The target is the LytTR family transcriptional regulator DNA-binding domain-containing protein from Emticicia, possibly just one domain of it.

Target sequence: MEANLTIENTLVHVGGRKKLPTRNIINMDADENYTIITMNTGQKIIVATTLKKIEAKVTDFKNFVRVNKSTILNTDYARLHENTFVLPDKRVVEFSRRKWKKFQTTIAQQAS

Starting nanobody, numbered sequentially along the chain: EVQLAESGGGLVEPGGSLRLSCAASGRISSILNAGWGRQAPGKQRELVATIGLFGGTDYVDSVKGRFTISRDNAKNTVYLQMNSLKPEDTAVYYCNANVVLGDGSSYDSWGQGTQVTVSS

This is the structural model for those sequences.
Amino acid sequence: MEANLTIENTLVHVGGRKKLPTRNIINMDADENYTIITMNTGQKIIVATTLKKIEAKVTDFKNFVRVNKSTILNTDYARLHENTFVLPDKRVVEFSRRKWKKFQTTIAQQAS
Amino acid sequence: EVQLAESGGGLVEPGGSLRLSCAASGRISSILNAGWGRQAPGKQRELVATIGLFGGTDYVDSVKGRFTISRDNAKNTVYLQMNSLKPEDTAVYYCNANVVLGDGSSYDSWGQGTQVTVSS
Repeated sequence: MEANLTIENTLVHVGGRKKLPTRNIINMDADENYTIITMNTGQKIIVATTLKKIEAKVTDFKNFVRVNKSTILNTDYARLHENTFVLPDKRVVEFSRRKWKKFQTTIAQQAS
Repeated sequence: EVQLAESGGGLVEPGGSLRLSCAASGRISSILNAGWGRQAPGKQRELVATIGLFGGTDYVDSVKGRFTISRDNAKNTVYLQMNSLKPEDTAVYYCNANVVLGDGSSYDSWGQGTQVTVSS
């Protein structure tokens, strides 16, 4: 039952020979065949790696959630409101129907 | 409805410590993100520490190394351990939480605040 999957200084390889600290990533957005990664510093990093490939690399970190086709976000930075997350820059990201159902199951398991 | 109750504030000398608590009540299924903000007289409220559902923490630079946020999900409670307190930490401290109720609805709520005064 150890919740040690989110290590504060753990690096993830995101493509383009870049390794980024997981705790500093706010969100990642698909842009055609690229992914735009937004850091907590405000820096945006563009990598030639699809969101699907990055999702596979972050699947062991429970703080990252694939919300829809376009966005993975770090739940540590986002606020849940209905079926949306609100990011620090006030951007609203809506869950796809399937991803919303999956997320609801995840948070229900935490309440027990 | 969801209510957040802060406690643990008070008067302390520079270099001292305080531990703030924030208990969430109501029909709470879970607390997602939580945090502590503070508001000094004549200033805007600022978030100083946050903690995510899975334990990720973040701090503003002025409190790093001195403040520690933690949470007890079984008690629906969030804590702020404040060490090495300075006069500039004097403020009303407010708990903030994004909570999910048993019916699946979610709220972003602030508490009423607790006064922290650091003065010799």

Every structure and binding outcome here was computed, and nothing was measured.

## Step 1: Positions 54, 96 and 106

The binder took three swaps: Phe54 to Asp in CDR2, and Asn96 to Asp and Ser106 to Trp in CDR3. Phe54 had rested against target Lys62 and Asn63, and Asn96 had hydrogen-bonded to target Arg79. Ser106 had lain against target Leu80, bonding to its backbone and that of Glu82.

Predicted binding was greatly reduced, and the variant could not be placed reliably. Losing the phenyl ring or wedging tryptophan against the target's strand may have outweighed any attraction between the new acids and the basic residues nearby.

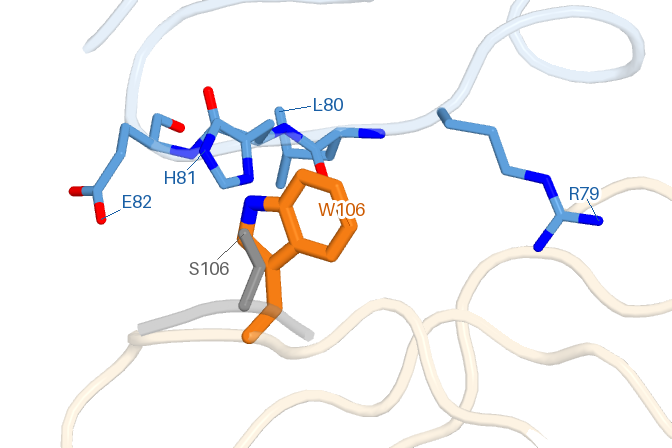
Ser106 to Trp, overlaid on the earlier pose near target Arg79, Leu80, His81 and Glu82, with the old side chain gray, the new one orange and target residues blue. In every panel, a dashed line is a polar contact in that particular model; a bond that most other predictions lack is treated as absent in the text.

## Step 2: Positions 54, 57 and 108

Binder Phe54, beside target Lys62 and Asn63, went to His, and Thr57, which had no lasting contact, went to Asn. Asp108 to Gln replaced the CDR3 residue that formed a salt bridge with target Arg79.

This was a poorer predicted binder. In an altered pose, His54 kept the old contacts and added a backbone hydrogen bond to target Asp76, Asn57 grazed target Tyr77, and Gln108 bonded to the backbone of target Leu80. Arg79, however, lost its salt bridge and its packing with binder Asn33 and Asn98, which plausibly cost more than the new bonds supplied.

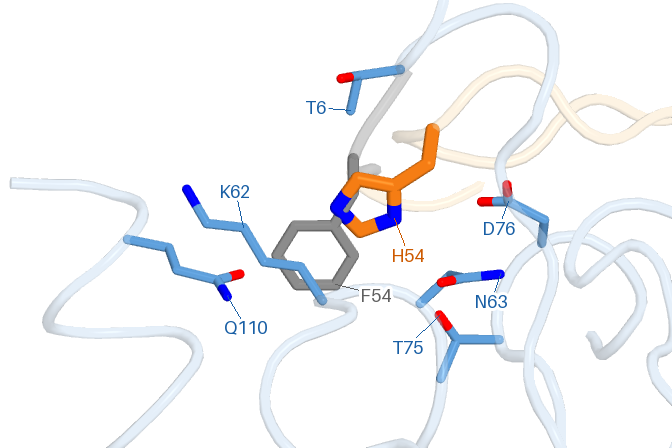
Phe54 to His, with target Lys62, Asn63, Asp76 and Gln110 among the residues drawn.

## Step 3: Positions 33, 56 and 98

The binder swaps were Asn33 to Ser in CDR1, Gly56 to Ser in CDR2 and Asn98 to Leu in CDR3. Both asparagines had leaned on target Arg79 and hydrogen-bonded to the target backbone, Asn33 at Ala78 and Asn98 at Leu80. Gly56 had brushed target Asp76.

The combination was computed to be very unfavorable, and no dependable complex emerged. Leucine's side chain cannot hydrogen-bond, so it may have left the backbone of target Leu80 without a partner.

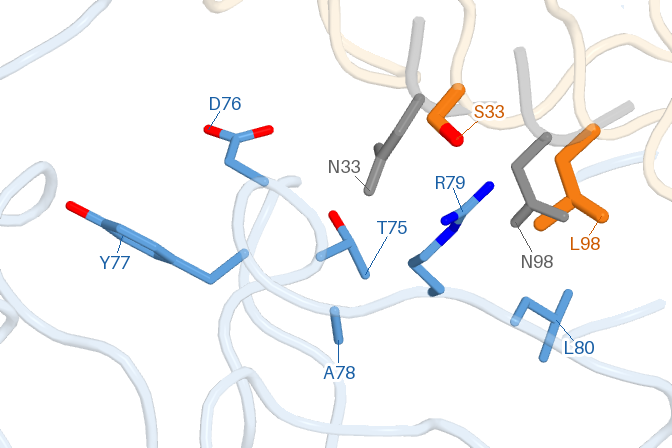
Asn33 to Ser and Asn98 to Leu beside target residues Thr75 through Leu80.

## Step 4: Positions 30 and 106

Binder Ser30, a CDR1 residue skimming the target's helix at Ile107, became Ile. Ser106 to Ala removed the hydroxyl from the residue bonded to the backbone of target Leu80 and Glu82.

Predicted binding was improved, and this variant became the current lead. Ile30 settled against target Gln110 and Ala111, while Ala106 stayed against Leu80 without the hydrogen bonds. Those bonds thus appeared dispensable. Extra nonpolar contact may explain the gain, though neither swap was tried alone.

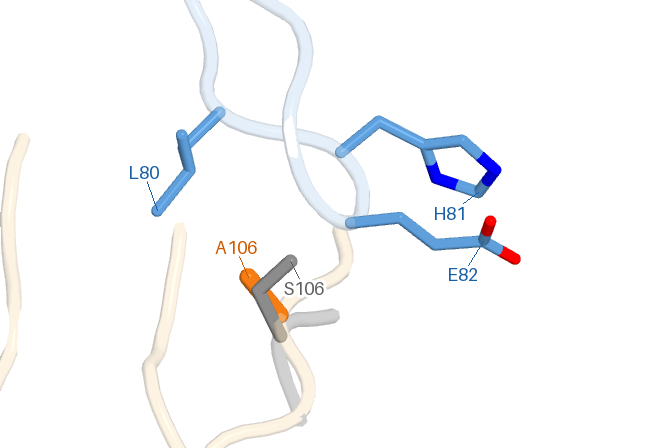
Ser106 to Ala next to target Leu80, His81 and Glu82.

## Step 5: Positions 51 and 108

Ile51 to Phe enlarged a binder CDR2 residue that made no regular contact with the target. Asp108 to Pro replaced the salt-bridge partner of target Arg79.

The pair was predicted to be very harmful, leaving the binding mode uncertain. Proline lacks the charge and constrains the backbone, while phenylalanine might have disturbed the nanobody's own packing.

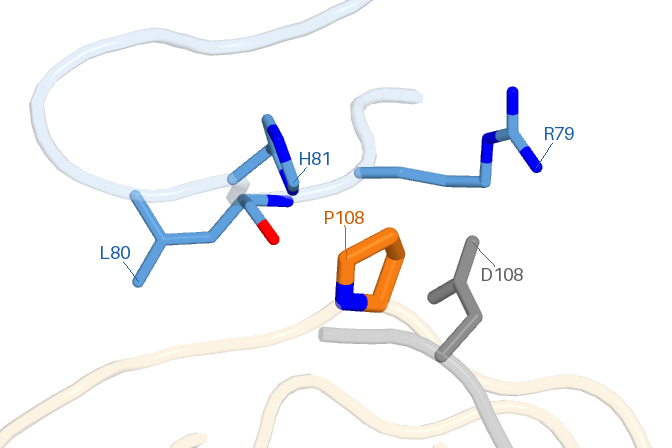
Asp108 to Pro near target Arg79, Leu80 and His81.

## Step 6: Positions 55, 106 and 107

This step combined binder Gly55 to Ser, Ala106 to Ile and Tyr107 to Phe. Gly55 had no persistent target contact, Ala106 sat against target Leu80, and Tyr107 only just reached that leucine.

The result was a much poorer predicted binder with no trustworthy placement. Branched isoleucine may have been too large for a spot that accommodated serine and alanine, although the other swaps could have contributed.

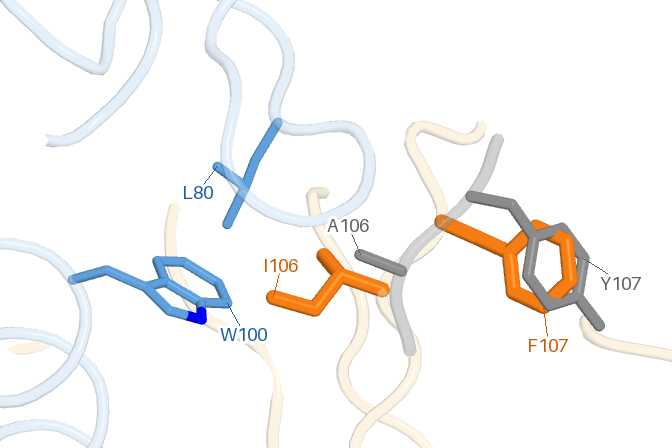
Ala106 to Ile and Tyr107 to Phe, with target Leu80 and Trp100.

## Step 7: Positions 33, 56 and 98

Asn33 to Ser, Gly56 to Ser and Asn98 to Leu were now applied to the current lead. There, binder Asn33 bonded to the backbone of target Thr75 and Ala78, Gly56 grazed target Asp76, and Asn98 lay along target Arg79 while bonding to the Leu80 backbone.

Once again predicted binding was sharply reduced, without a credible docked structure. The swaps inherited from step 4 evidently could not offset the disruption.

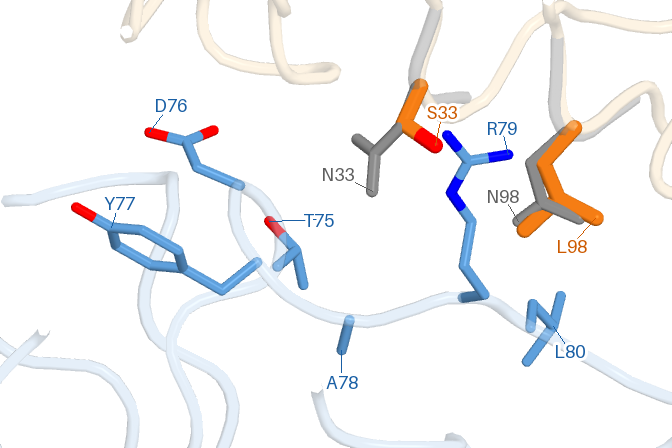
Asn33 to Ser and Asn98 to Leu, superimposed on the earlier pose by target Thr75 through Leu80.

## Step 8: Positions 54 and 108

Binder Phe54 to Ile replaced the ring touching target Lys62, Asn63 and Gln110. Asp108 to Glu lengthened the binder acid paired with target Arg79.

These swaps were computed to be strongly unfavorable, and the model found no convincing arrangement. Hydrophobicity and charge were both preserved, which suggests that shape mattered, whether the flat ring, the aspartate's shorter reach or both.

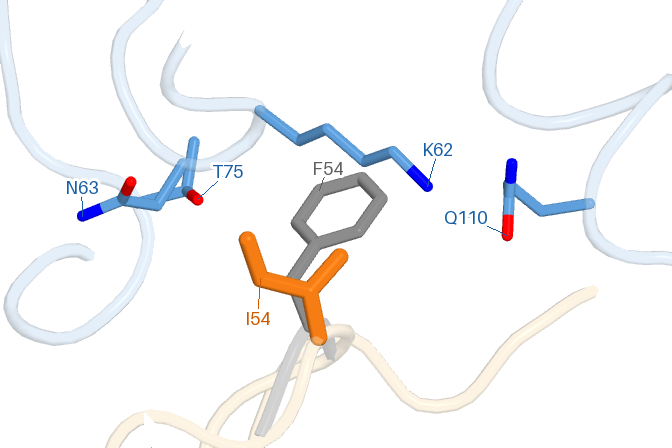
Phe54 to Ile, laid over the earlier pose with target Lys62, Asn63, Thr75 and Gln110.

## Step 9: Positions 30, 33 and 105

The binder received Ile30 to Val, Asn33 to Ile and Ser105 to Thr. Ile30 had rested on target Gln110 and Ala111, Asn33 had bonded to the backbone of target Thr75 and Ala78, and Ser105 had no stable contact.

This was a far better predicted binder, and it became the current lead. The nanobody repositioned, with Ile33 nestled against target Tyr77 and Arg79, and the backbones of binder Leu53 and Phe54 hydrogen-bonded to target Asp76. Val30 merely brushed target Ile107, Phe54 left Gln110, and Thr105 still made no lasting contact. Ile33 seemed the likeliest contributor, since an aromatic ring and arginine's hydrocarbon stem both suit a nonpolar neighbor, but it was not isolated.

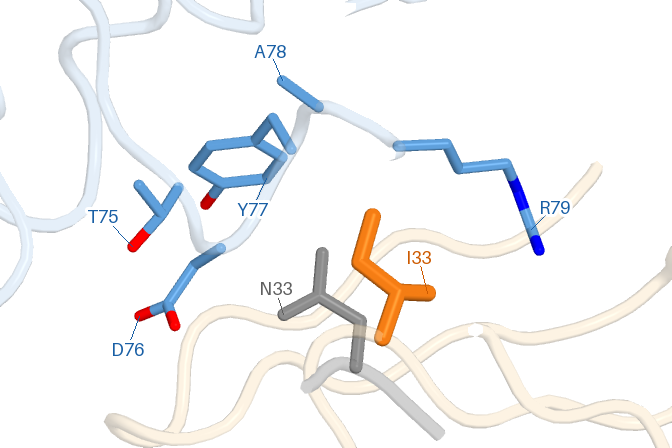
Asn33 to Ile alongside target Thr75, Asp76, Tyr77, Ala78 and Arg79.

## Step 10: Positions 50, 53 and 107

Next came binder Thr50 to Gln, Leu53 to Val and Tyr107 to Arg. Thr50 and Tyr107 had lightly touched target Arg79 and Leu80, respectively, and the Leu53 backbone had bonded to target Asp76.

Predicted binding was heavily reduced. Gln50 bonded to the Asp76 backbone, but Val53 lost its bond to that residue and Arg107 had no consistent contact. Binder Val30, Val53 and Phe54 met target Gln110, and binder Leu32 met target Ile107. These helix contacts apparently could not replace the CDR2 bond.

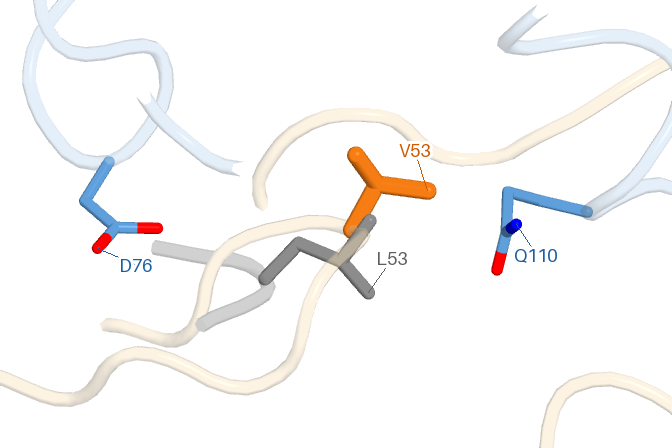
Leu53 to Val, shown with target Asp76 and Gln110.

## Step 11: Positions 50, 52 and 96

Thr50 to Gln and Gly52 to Asn enlarged binder residues that skimmed target Arg79 and Asp76, respectively. Asn96 to Glu replaced a hydrogen-bond partner of Arg79.

Together they were predicted to be very harmful. The binder moved, with Gln50 bonding to the Asp76 backbone, Asn52 brushing target Asn63 and Asp76, and Glu96 only grazing Arg79 despite its opposite charge. Helix contacts grew, but binder Ile33 lost target Tyr77, Leu53 lost Asp76 and Phe54 lost Asn63. The added bulk may have pushed CDR2 out of place.

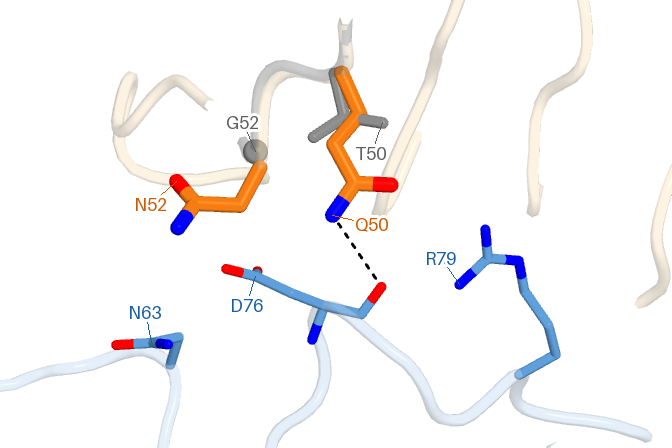
Thr50 to Gln and Gly52 to Asn near target Asn63, Asp76 and Arg79, with the old binder overlaid on the new pose.

## Step 12: Positions 56 and 98

Binder Gly56 to Ser and Asn98 to Leu were tried with Ile33 in place. The Gly56 backbone had been bonded to target Asp76, while Asn98 had lain against target Arg79 and bonded to the Leu80 backbone.

The pair was computed to be highly unfavorable and gave no reliable complex, so Ser33 was not needed to explain steps 3 and 7. The cause could have been the lost amide, or a CDR2 turn that needed glycine's flexibility.

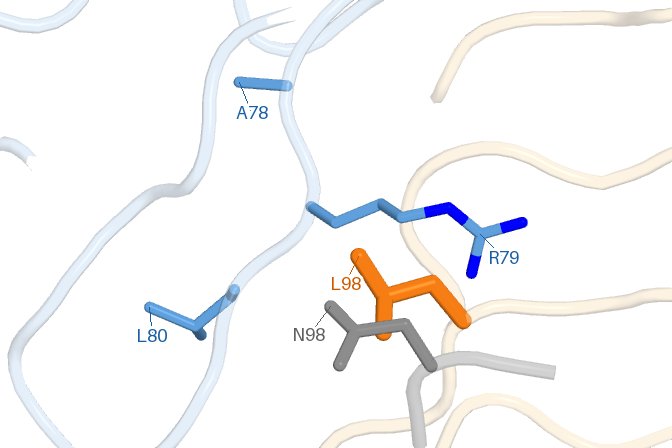
Asn98 to Leu beside target Ala78, Arg79 and Leu80.

## Step 13: Positions 98 and 106

Asn98 to Glu and Ala106 to Tyr changed binder residues that both met target Leu80, the first through a backbone hydrogen bond and the second through packing. Asn98 also touched target Arg79.

A much poorer predicted binder resulted, with its position unresolved. Glutamate cannot donate a hydrogen bond as asparagine does, and tyrosine probably crowded the strand, as tryptophan and isoleucine may have done earlier.

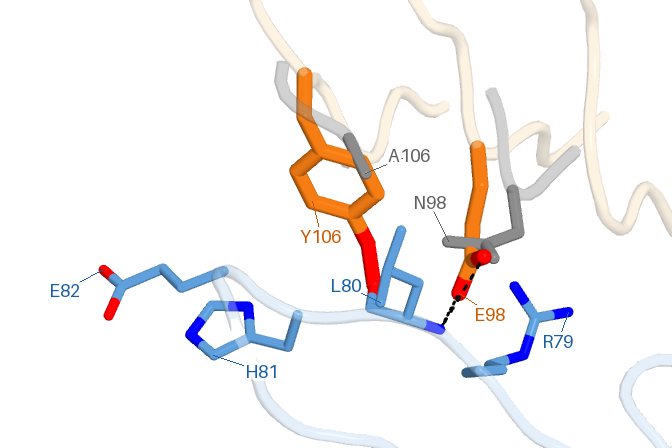
Asn98 to Glu and Ala106 to Tyr near target Arg79 through Glu82.

## Step 14: Positions 30, 33 and 107

Val30 to Ser and Ile33 to Asn restored the binder's starting residues, accompanied by Tyr107 to Glu. Ile33 had rested against target Tyr77 and Arg79, while Val30 and Tyr107 had grazed target Ile107 and Leu80, respectively.

Predicted binding was greatly reduced. Asn33 regained its bonds to the backbone of target Thr75 and Ala78, but the nanobody shifted and Leu53 lost its bond to target Asp76. Ser30 and Glu107 made only glancing contacts, with target Ala111 and Leu80. This mirrored step 9, supporting the inference that nonpolar packing at position 33 helped seat CDR2.

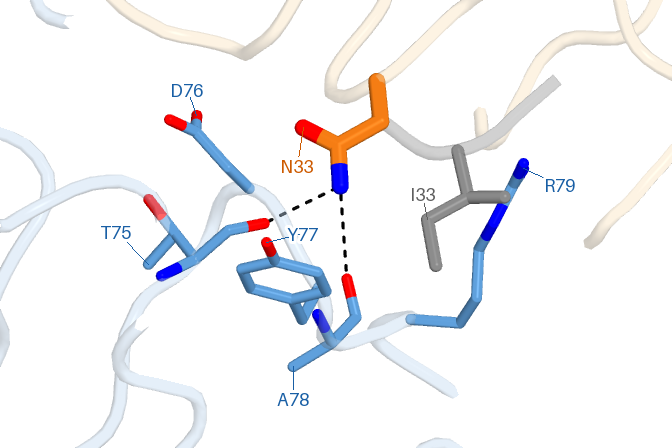
Ile33 to Asn next to target Thr75 through Arg79.

## Step 15: Positions 30 and 33

Binder Val30, at the edge of target Ile107, went to Trp. Binder Ile33, against target Tyr77 and Arg79, went to Val.

Predicted binding was essentially unchanged, and the current lead was kept. Val33 preserved the contacts of isoleucine, suggesting that either branched side chain could serve. Trp30 lay against target Ile107 and Ala111, but this extra contact brought no net gain.

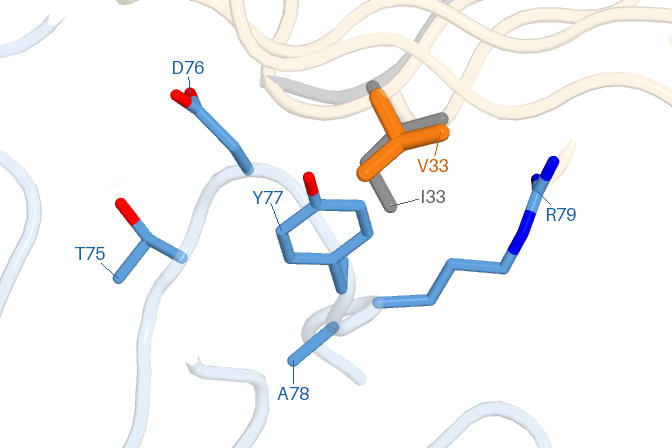
Ile33 to Val, with target Thr75 through Arg79.

## Step 16: Positions 29, 52 and 107

The binder swaps were Ser29 to Thr, Gly52 to Arg and Tyr107 to Lys. All replaced light contacts: Ser29 with target Ile107 and Ala111, Gly52 with Asp76, and Tyr107 with Leu80.

The set was predicted to be severely harmful, and no well-defined complex formed in the model. Although arginine complements Asp76 in charge, there may have been no room for it at position 52.

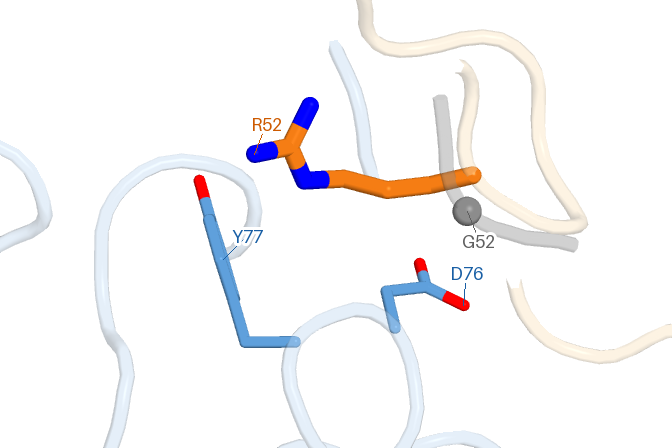
Gly52 to Arg near target Asp76 and Tyr77.

## What the predictions favor

The best design came from step 9. It carried Val30, Ile33, Thr105 and Ala106, and was a far better predicted binder than the start, with a confidently modelled interface.

Final sequence: EVQLAESGGGLVEPGGSLRLSCAASGRISVILIAGWGRQAPGKQRELVATIGLFGGTDYVDSVKGRFTISRDNAKNTVYLQMNSLKPEDTAVYYCNANVVLGDGTAYDSWGQGTQVTVSS

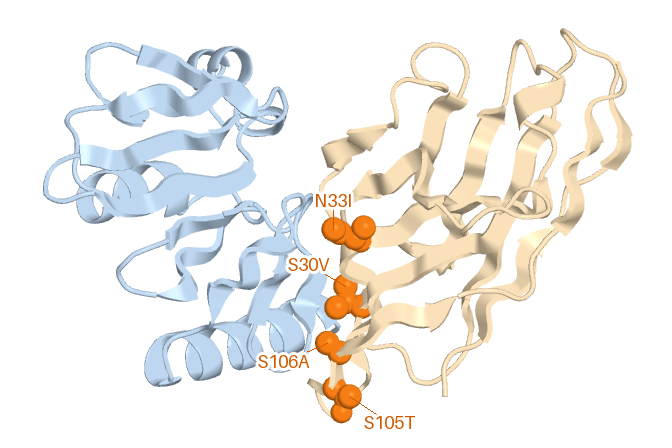
The whole final complex, with the target pale blue, the binder pale orange and side chains that differ from the start as orange spheres.

The predictions favor a binder centered on target Asp76 through Leu80. Target Arg79 was best served by binder Asp108 for a salt bridge, Asn96 for a hydrogen bond, and Asn98, which also bonded to the Leu80 backbone. Binder position 33 favored isoleucine or valine against target Tyr77 and Arg79, while Leu32 and a small residue at 106 covered target Leu80. In CDR2, the backbones of Leu53, Phe54 and Gly56 held target Asp76, with the Phe54 ring against target Lys62 and Asn63. Binder position 30 accepted nonpolar side chains of varied size.

The predictions argue against bulk at binder positions 50, 52 and 106, replacing Gly56 or Tyr107, altering the polar partners of Arg79, and trading Asp76 bonds for helix contact. Because every step combined swaps, these preferences remain inferences about individual positions.